The starting design is an antibody Fv set against an RpiB/LacA/LacB family sugar-phosphate isomerase from Pseudomonadota, with its light chain making most of the contact. All structures and binding effects described here are computed predictions, with no laboratory measurement behind them.

Target: MSIIALAADHRGFALKKELLDYVRQLGFMPLDLGTNTTGRVDSQDYAVAAAKALKDGKAEKAIIICGSGNGIAMAANRFPHVRAAVCAHVTAARRAREHNDANMLSLGADFLGIEVIKECVEAFLKTDFQGGRYADRVARLTALDPKKL

Starting design: VH: EVQLQESGPSLVKPSQTLSLTCSVTGDSITSNGWSWIRKFPGNKLEYMGYIDDKGDTDYHPSLKSRISITRDTSKNQHYLQLSSVTTEDTATYYCANSGLDYWGEGTLVTVSA VL: DIVLTQSPATLSVTPGDSVSLSCRASQSVIRVLHWYQQKSHESPRLLIKYANFLESGIPSRFSGSGSGTDFTLSINSVETEDFGMYFCQQDFREPPTFGGGTKLEIK

Structure prediction before any mutation:
Amino acid sequence: MSIIALAADHRGFALKKELLDYVRQLGFMPLDLGTNTTGRVDSQDYAVAAAKALKDGKAEKAIIICGSGNGIAMAANRFPHVRAAVCAHVTAARRAREHNDANMLSLGADFLGIEVIKECVEAFLKTDFQGGRYADRVARLTALDPKKL
Amino acid sequence: EVQLQESGPSLVKPSQTLSLTCSVTGDSITSNGWSWIRKFPGNKLEYMGYIDDKGDTDYHPSLKSRISITRDTSKNQHYLQLSSVTTEDTATYYCANSGLDYWGEGTLVTVSA
Amino acid sequence: DIVLTQSPATLSVTPGDSVSLSCRASQSVIRVLHWYQQKSHESPRLLIKYANFLESGIPSRFSGSGSGTDFTLSINSVETEDFGMYFCQQDFREPPTFGGGTKLEIK
Repeated sequence: MSIIALAADHRGFALKKELLDYVRQLGFMPLDLGTNTTGRVDSQDYAVAAAKALKDGKAEKAIIICGSGNGIAMAANRFPHVRAAVCAHVTAARRAREHNDANMLSLGADFLGIEVIKECVEAFLKTDFQGGRYADRVARLTALDPKKL
Repeated sequence: EVQLQESGPSLVKPSQTLSLTCSVTGDSITSNGWSWIRKFPGNKLEYMGYIDDKGDTDYHPSLKSRISITRDTSKNQHYLQLSSVTTEDTATYYCANSGLDYWGEGTLVTVSA
Repeated sequence: DIVLTQSPATLSVTPGDSVSLSCRASQSVIRVLHWYQQKSHESPRLLIKYANFLESGIPSRFSGSGSGTDFTLSINSVETEDFGMYFCQQDFREPPTFGGGTKLEIK
């Protein structure tokens, strides 16, 4: 059974709690990385926690949540093994998997209704990467080295 | 089942280089990252550094001038070298995966004249 | 470096007692705090990852709680095989660090 990490700042706290149940309902095992309170926290810390969980093989994919979805995704994408996609509808989530082998789904809790969110989560978790020429593109993305700018 | 085994000399003289081997069975060393940790007398654990699945290394800042972690993928082994040792480097040395889920049995290295 | 302070240093109990071991971090590690057991002449064994996620094969009498700077490992009804050293470890901030340990011993 695949383990899916969930991490959120304070603005995504309530949504994360609901998605823990939904991820389990879809047949995956959720790993709750926090936050566990409504008090203000820095989303970058939760992006780091999610990135570590993927790097160490503790989770296969992650769902990361902040107010807009942008800040937490930008922080997560600082790490070369992370491919975080900010998605606002099911088509974006499906394409992120099919073409980009996205391993993190980023959601904006302030902007999205729960039904859109659940569609994104289901598509993200159940859509296979297409491989082929997309695998070459992902390999080149992964090989980018900030020291060689 | 992944298994890790440390090997190397148990006694090293001051100013020499400590050299240890970690042999991995049950998985390819290119499928994971691998770490070295040591436990001093008195039960203090210190993380030393790691080598990732691509062969890139990251070292504890206090050891960075003296430590080298390398690998030989054909032998499925990774190696620790610690140069210019002193008696303060006396410890039990462990290898582990990067997530620290699986540890070797450990090998005691004593640095003594 | 993040300092992890474990208390008590030694805890003497009778099998069947329930116990709690404390780990306090010098700054927040959010939930990136792990617990290890080490028995005499053995290597460390991962018990709990990310504050409260029980590792596969670990008995359910072990549980973890906490976030930020304060963390607890709980053992409900200690068994004779549970005696040994317990360490917390963070890898949220570089470098990864370990606590000084709590020795769980028979009374």

Binder residues carry H: for the heavy chain or L: for the light, and target residues have no prefix, so L31 is a target leucine. Numbering runs sequentially along each chain, not by an antibody scheme.

L:Y50 lies against L31, L33, A53 and K58, beside L:F53 on M29 and L31. L:R31 hydrogen-bonds to the backbone of D32, while L:I30, L:F92 and L:R93 gather around D45 on a target helix. The heavy chain adds a hydrogen bond from H:Y50 to K55 and a salt bridge from H:D101 to K58.

Each mutant is built from and compared with the template, the best design so far.

## Mutant 1: H:99 and L:53

What comes of G to H at position H:99 with F to R at position L:53?

Result: Predicted affinity is lower. H:G99 only grazes D56 and K58, while L:F53 covers M29 and L31. The mutant cannot be placed reliably; arginine may suit that greasy patch poorly, or histidine may crowd the loop.

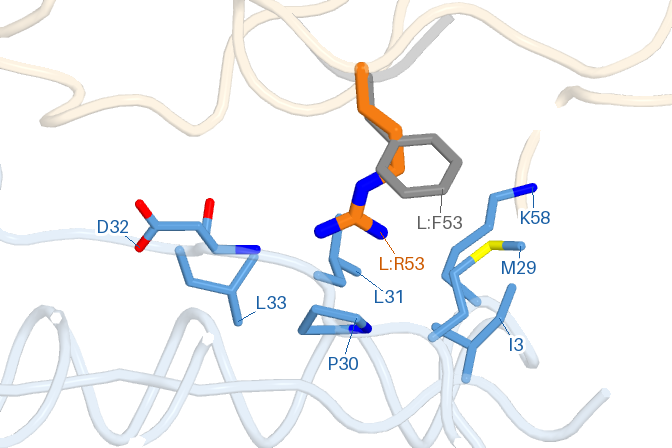
F to R at position L:53 is overlaid on the template pose near M29 and L31, with the old side chain gray, the new one orange and target residues blue. Only one of the repeated predictions is pictured each time, with dashes for its possible hydrogen bonds; a bond that most other predictions lack is treated as absent in the text.

## Mutant 2: L:50

What does Y to Q at position L:50 do?

Result: It is predicted to weaken binding, and no dependable pose emerges. Glutamine probably cannot replace the broad ring that spans L31, L33, A53 and K58.

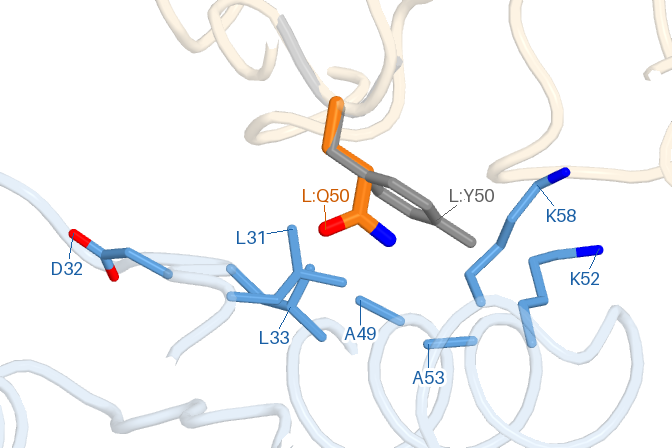
Y to Q at position L:50 is overlaid on the template pose among L31, L33, A53 and K58.

## Mutant 3: H:101 and L:50

How about D to N at position H:101 with Y to S at position L:50?

Result: The mutant is inferior by the score, and its placement is uncertain. Asparagine removes the charge that pairs with K58, and serine removes the ring. Either could matter.

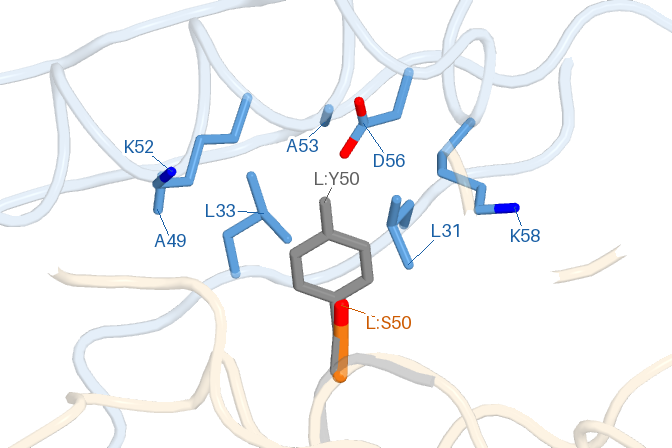
Y to S at position L:50 is shown on the template pose near L31, L33 and A53.

## Mutant 4: L:31 and L:50

What follows from R to H at position L:31 and Y to E at position L:50?

Result: Predicted affinity is lower, with no trustworthy pose. Histidine may fall short of the D32 backbone, and glutamate would bring a charge against L31 and L33.

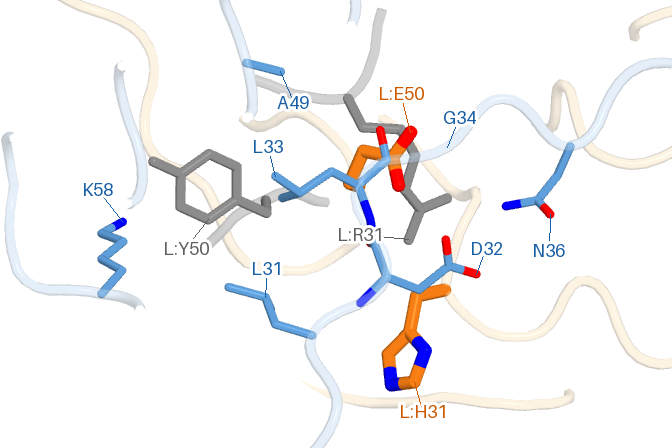
R to H at position L:31 and Y to E at position L:50 appear with L31, D32 and L33.

## Mutant 5: H:50 and L:94

How do Y to A at position H:50 and E to V at position L:94 fare?

Result: Together they are predicted to weaken binding. Alanine cannot keep the tyrosine's hydrogen bond to K55, and valine removes a charge lying just within reach of K52. Without a reliable pose, the cause stays open.

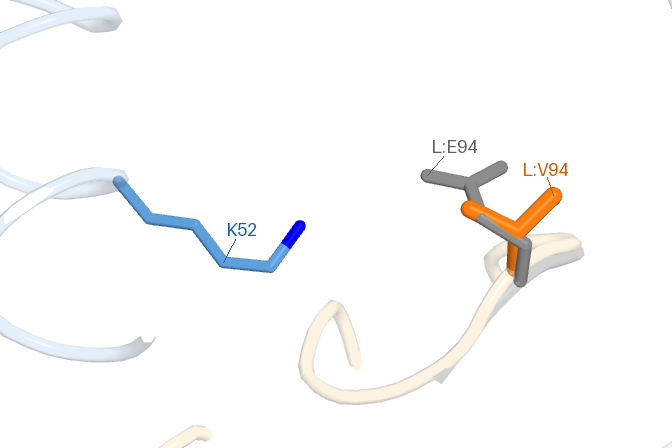
E to V at position L:94 is overlaid on the template pose beside K52.

## Mutant 6: L:52 and L:93

What happens with N to D at position L:52 and R to Y at position L:93?

Result: Predicted affinity is much higher, and this becomes the template. Neither new residue holds a steady contact, and the L:93 salt bridge to D45 disappears, as do the H:Y50 hydrogen bond and the H:D101 salt bridge. In exchange, D56 gains a salt bridge from L:K49 and a hydrogen bond from L:Y50, and L:F53 reaches K58. The benefit may come from this resettling, but neither edit can be credited alone.

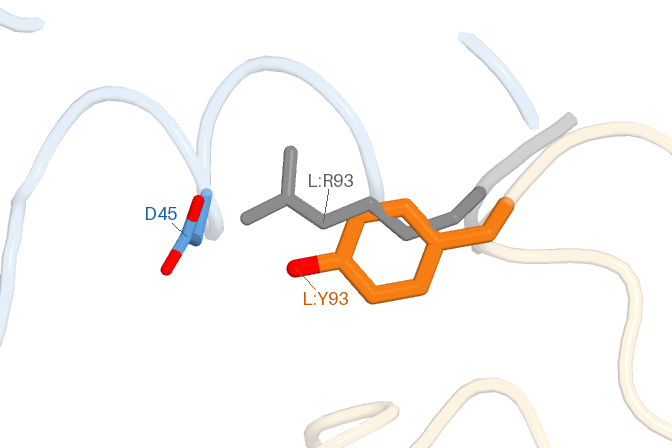
R to Y at position L:93 is shown with D45.

## Mutant 7: H:101 and L:50

What about D to V at position H:101 with Y to K at position L:50?

Result: The pair is far inferior by the score and yields no convincing pose. H:D101 now merely brushes D56, so the likelier cause is losing L:Y50, with its packing and its hydrogen bonds to D56 and the A53 backbone.

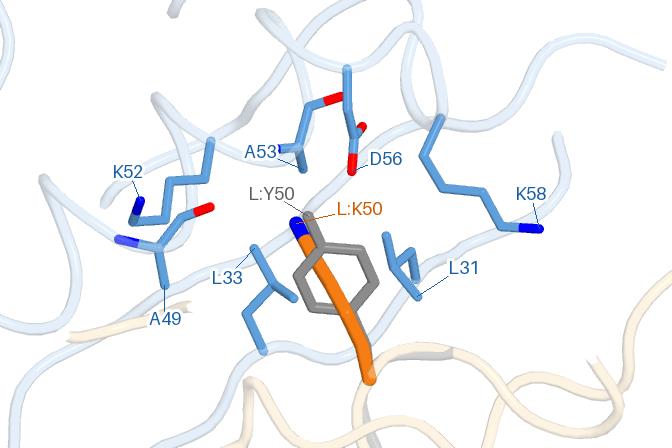
Y to K at position L:50 is overlaid on the template pose near A53, D56 and K58.

## Mutant 8: L:30 and L:92

Where do I to L at position L:30 and F to K at position L:92 lead?

Result: Predicted affinity is much lower, and the pose is unresolved. In the template, L:I30 rests on D45 and Y46, and L:F92 on D45 and V48. Changing both shapes may spoil the fit to this helix, even though lysine could pair with D45.

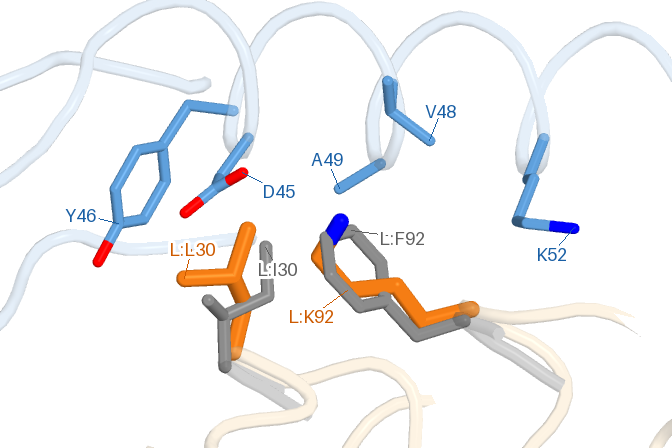
I to L at position L:30 and F to K at position L:92 are overlaid on the template pose by D45, Y46 and V48.

## Mutant 9: L:31

What is the effect of R to K at position L:31?

Result: The edit is predicted to strengthen binding and joins the template. Lysine keeps the hydrogen bond to the D32 backbone and the packing against L33, but gives up arginine's contacts with N36. The contacts alone do not explain the gain.

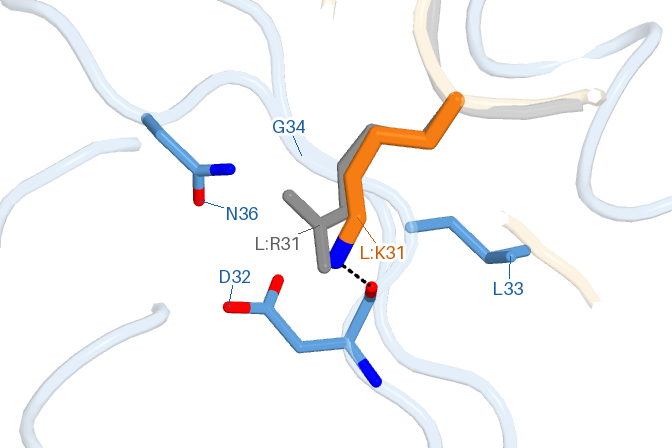
R to K at position L:31 appears beside D32, L33 and N36.

## Mutant 10: L:92

How does F to D at position L:92 fare?

Result: Predicted affinity is far lower, with no reliable placement. Aspartate removes the ring covering D45 and V48, and its charge probably repels D45.

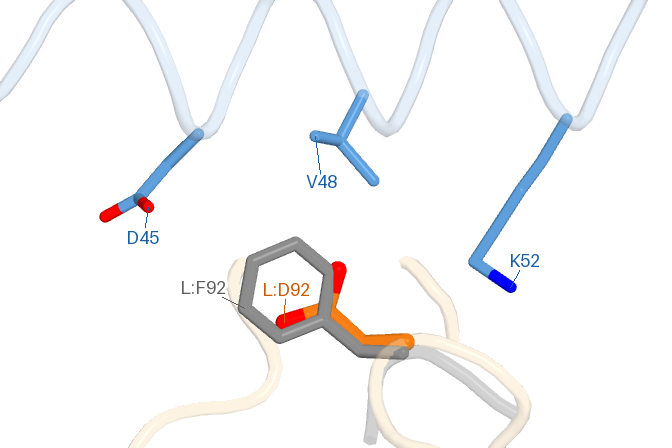
F to D at position L:92 is overlaid on the template pose near D45 and V48.

## Mutant 11: L:31 and L:92

What do K to A at position L:31 and F to L at position L:92 bring?

Result: They are predicted to weaken binding greatly. Alanine still touches L33 but loses the D32 hydrogen bond, and leucine keeps V48 but loses D45. New L:Y50 contacts with D56 and the K52 backbone apparently do not compensate.

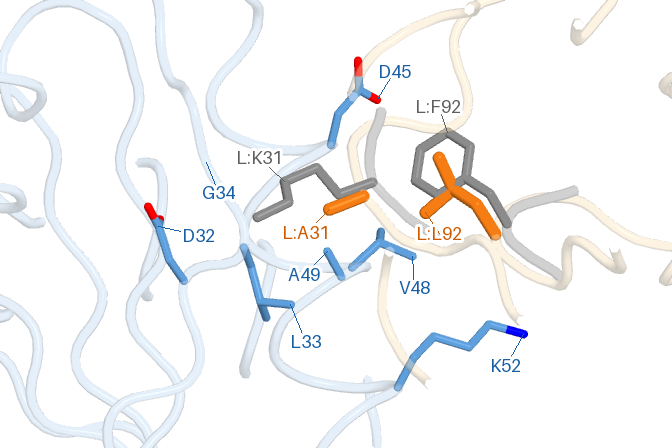
K to A at position L:31 and F to L at position L:92 appear with D32, L33, D45 and V48.

## Mutant 12: L:92

What does F to Y at position L:92 change?

Result: The mutant is far inferior by the score and has no settled pose. Only a hydroxyl is added, which suggests that the site by D45 and V48 lacks room or a partner for a polar tip.

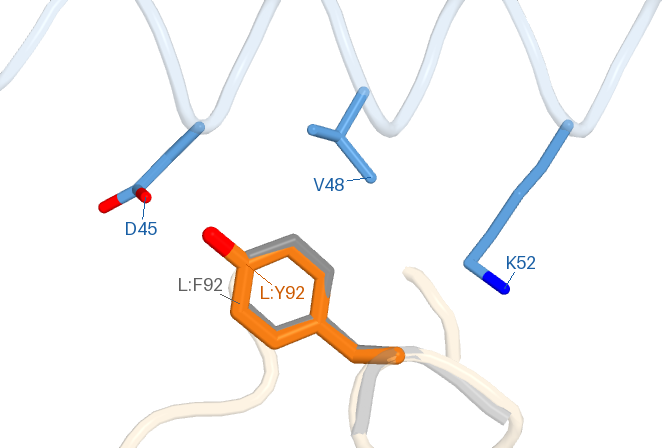
F to Y at position L:92 is overlaid on the template pose near D45, V48 and K52.

## Mutant 13: H:54 and L:31

How about K to S at position H:54 with K to R at position L:31?

Result: Predicted affinity is lower. H:54 has no lasting target contact either way, and arginine recovers its N36 contacts. This agrees with the preference for lysine in mutant 9, though the serine may contribute.

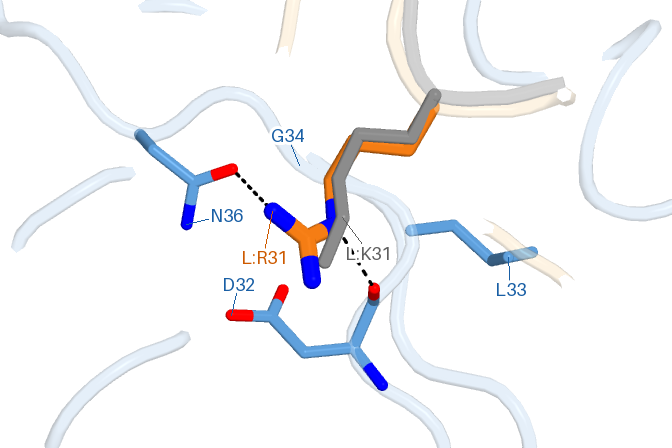
K to R at position L:31 is shown beside D32, L33 and N36.

## Mutant 14: L:53 and L:55

What comes of F to Y at position L:53 and E to D at position L:55?

Result: The pair is predicted to weaken binding sharply. Tyrosine keeps L31 and hydrogen-bonds to the D32 backbone, but leaves I3, M29 and K58. The shorter aspartate loses the salt bridge from L:E55 to K58. Either loss could outweigh the gains, which include H:Y50 settling against K55.

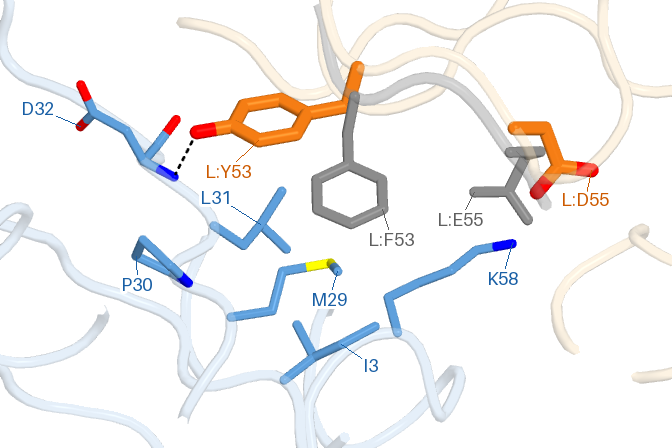
F to Y at position L:53 and E to D at position L:55 appear with I3, M29, L31, D32 and K58.

## Mutant 15: L:49

What happens with K to Q at position L:49, in the framework?

Result: Predicted affinity is about the same, so the template stays. The lysine only skims D56 and K58 in this template, whereas glutamine lies against K58 and hydrogen-bonds to it. The added contact brings no evident advantage.

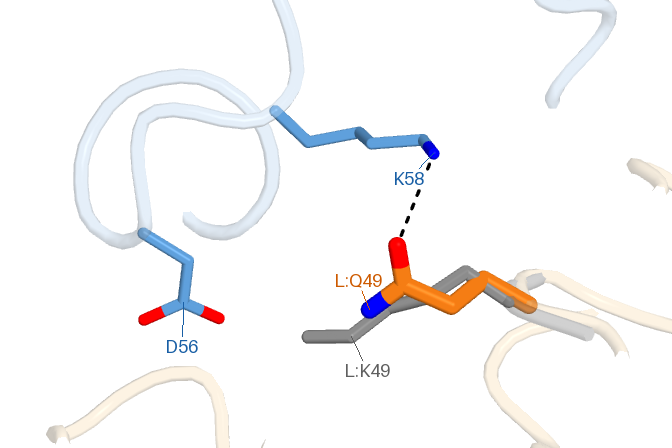
K to Q at position L:49 is shown with D56 and K58.

## Mutant 16: L:50 and L:91

How do Y to M at position L:50 and D to Y at position L:91 fare?

Result: By the score they are far inferior, and no credible pose emerges. Methionine is hydrophobic but lacks tyrosine's ring and hydroxyl. Extra bulk at L:91 might also disturb its backbone hydrogen bond to K52.

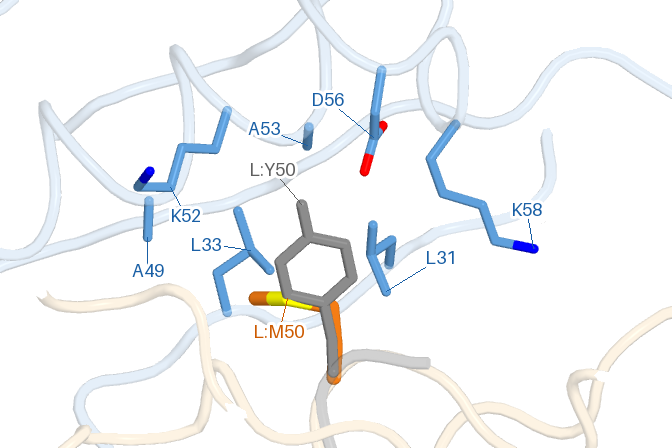
Y to M at position L:50 is overlaid on the template pose among L31, L33, A53 and K58.

## Mutant 17: H:98 and L:96

What follows from S to I at position H:98 and P to A at position L:96?

Result: The mutant is superior by the score and becomes the template. Where serine has no steady contact, isoleucine lies against K55 and D56, and H:D52 gains a salt bridge to K55. L:96 holds no contact before or after. The new packing is a plausible cause, though removing proline may also help the loops adjust.

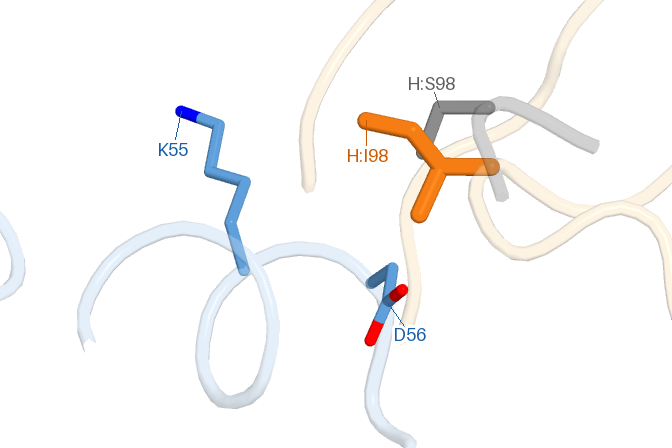
S to I at position H:98 appears beside K55 and D56.

## The resulting design

Mutant 17 is the best overall, with predicted affinity far higher than the start and a confidently modelled interface. It carries L:D52 and L:Y93 from mutant 6, L:K31 from mutant 9, and its own H:I98 and L:A96.

Final design: VH: EVQLQESGPSLVKPSQTLSLTCSVTGDSITSNGWSWIRKFPGNKLEYMGYIDDKGDTDYHPSLKSRISITRDTSKNQHYLQLSSVTTEDTATYYCANIGLDYWGEGTLVTVSA VL: DIVLTQSPATLSVTPGDSVSLSCRASQSVIKVLHWYQQKSHESPRLLIKYADFLESGIPSRFSGSGSGTDFTLSINSVETEDFGMYFCQQDFYEPATFGGGTKLEIK

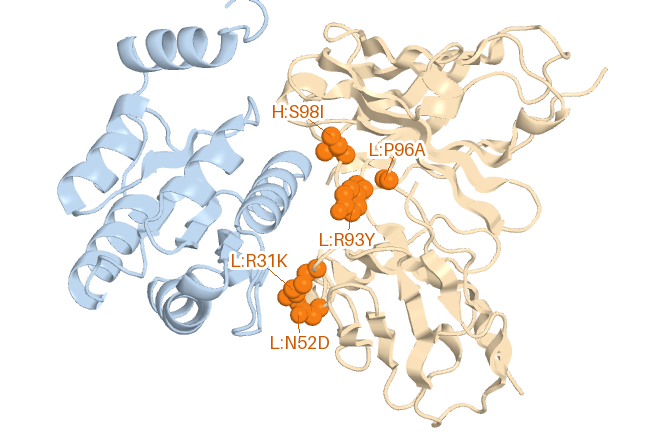
The whole final complex shows the target in pale blue and the binder in pale orange, with side chains that differ from the start as orange spheres.

The predictions favor an interface carried by light-chain aromatics: tyrosine at L:50 across L31, L33, A53 and K58, phenylalanine at L:53 over I3, M29 and L31, and phenylalanine at L:92 against D45 and V48. Around them, they favor lysine at L:31 for the D32 backbone. Less directly, they support isoleucine at H:98 and acidic partners for the target's lysines, L:E55 for K58 and H:D52 for K55.

They argue against removing the ring at L:50 or putting aspartate or even tyrosine at L:92. Paired edits also caution against a more polar residue at L:53, a shorter one at L:31 or L:55, and lysine or leucine at L:92. On this surface, predicted binding appears to depend more on preserving aromatic fit than on adding hydrogen bonds.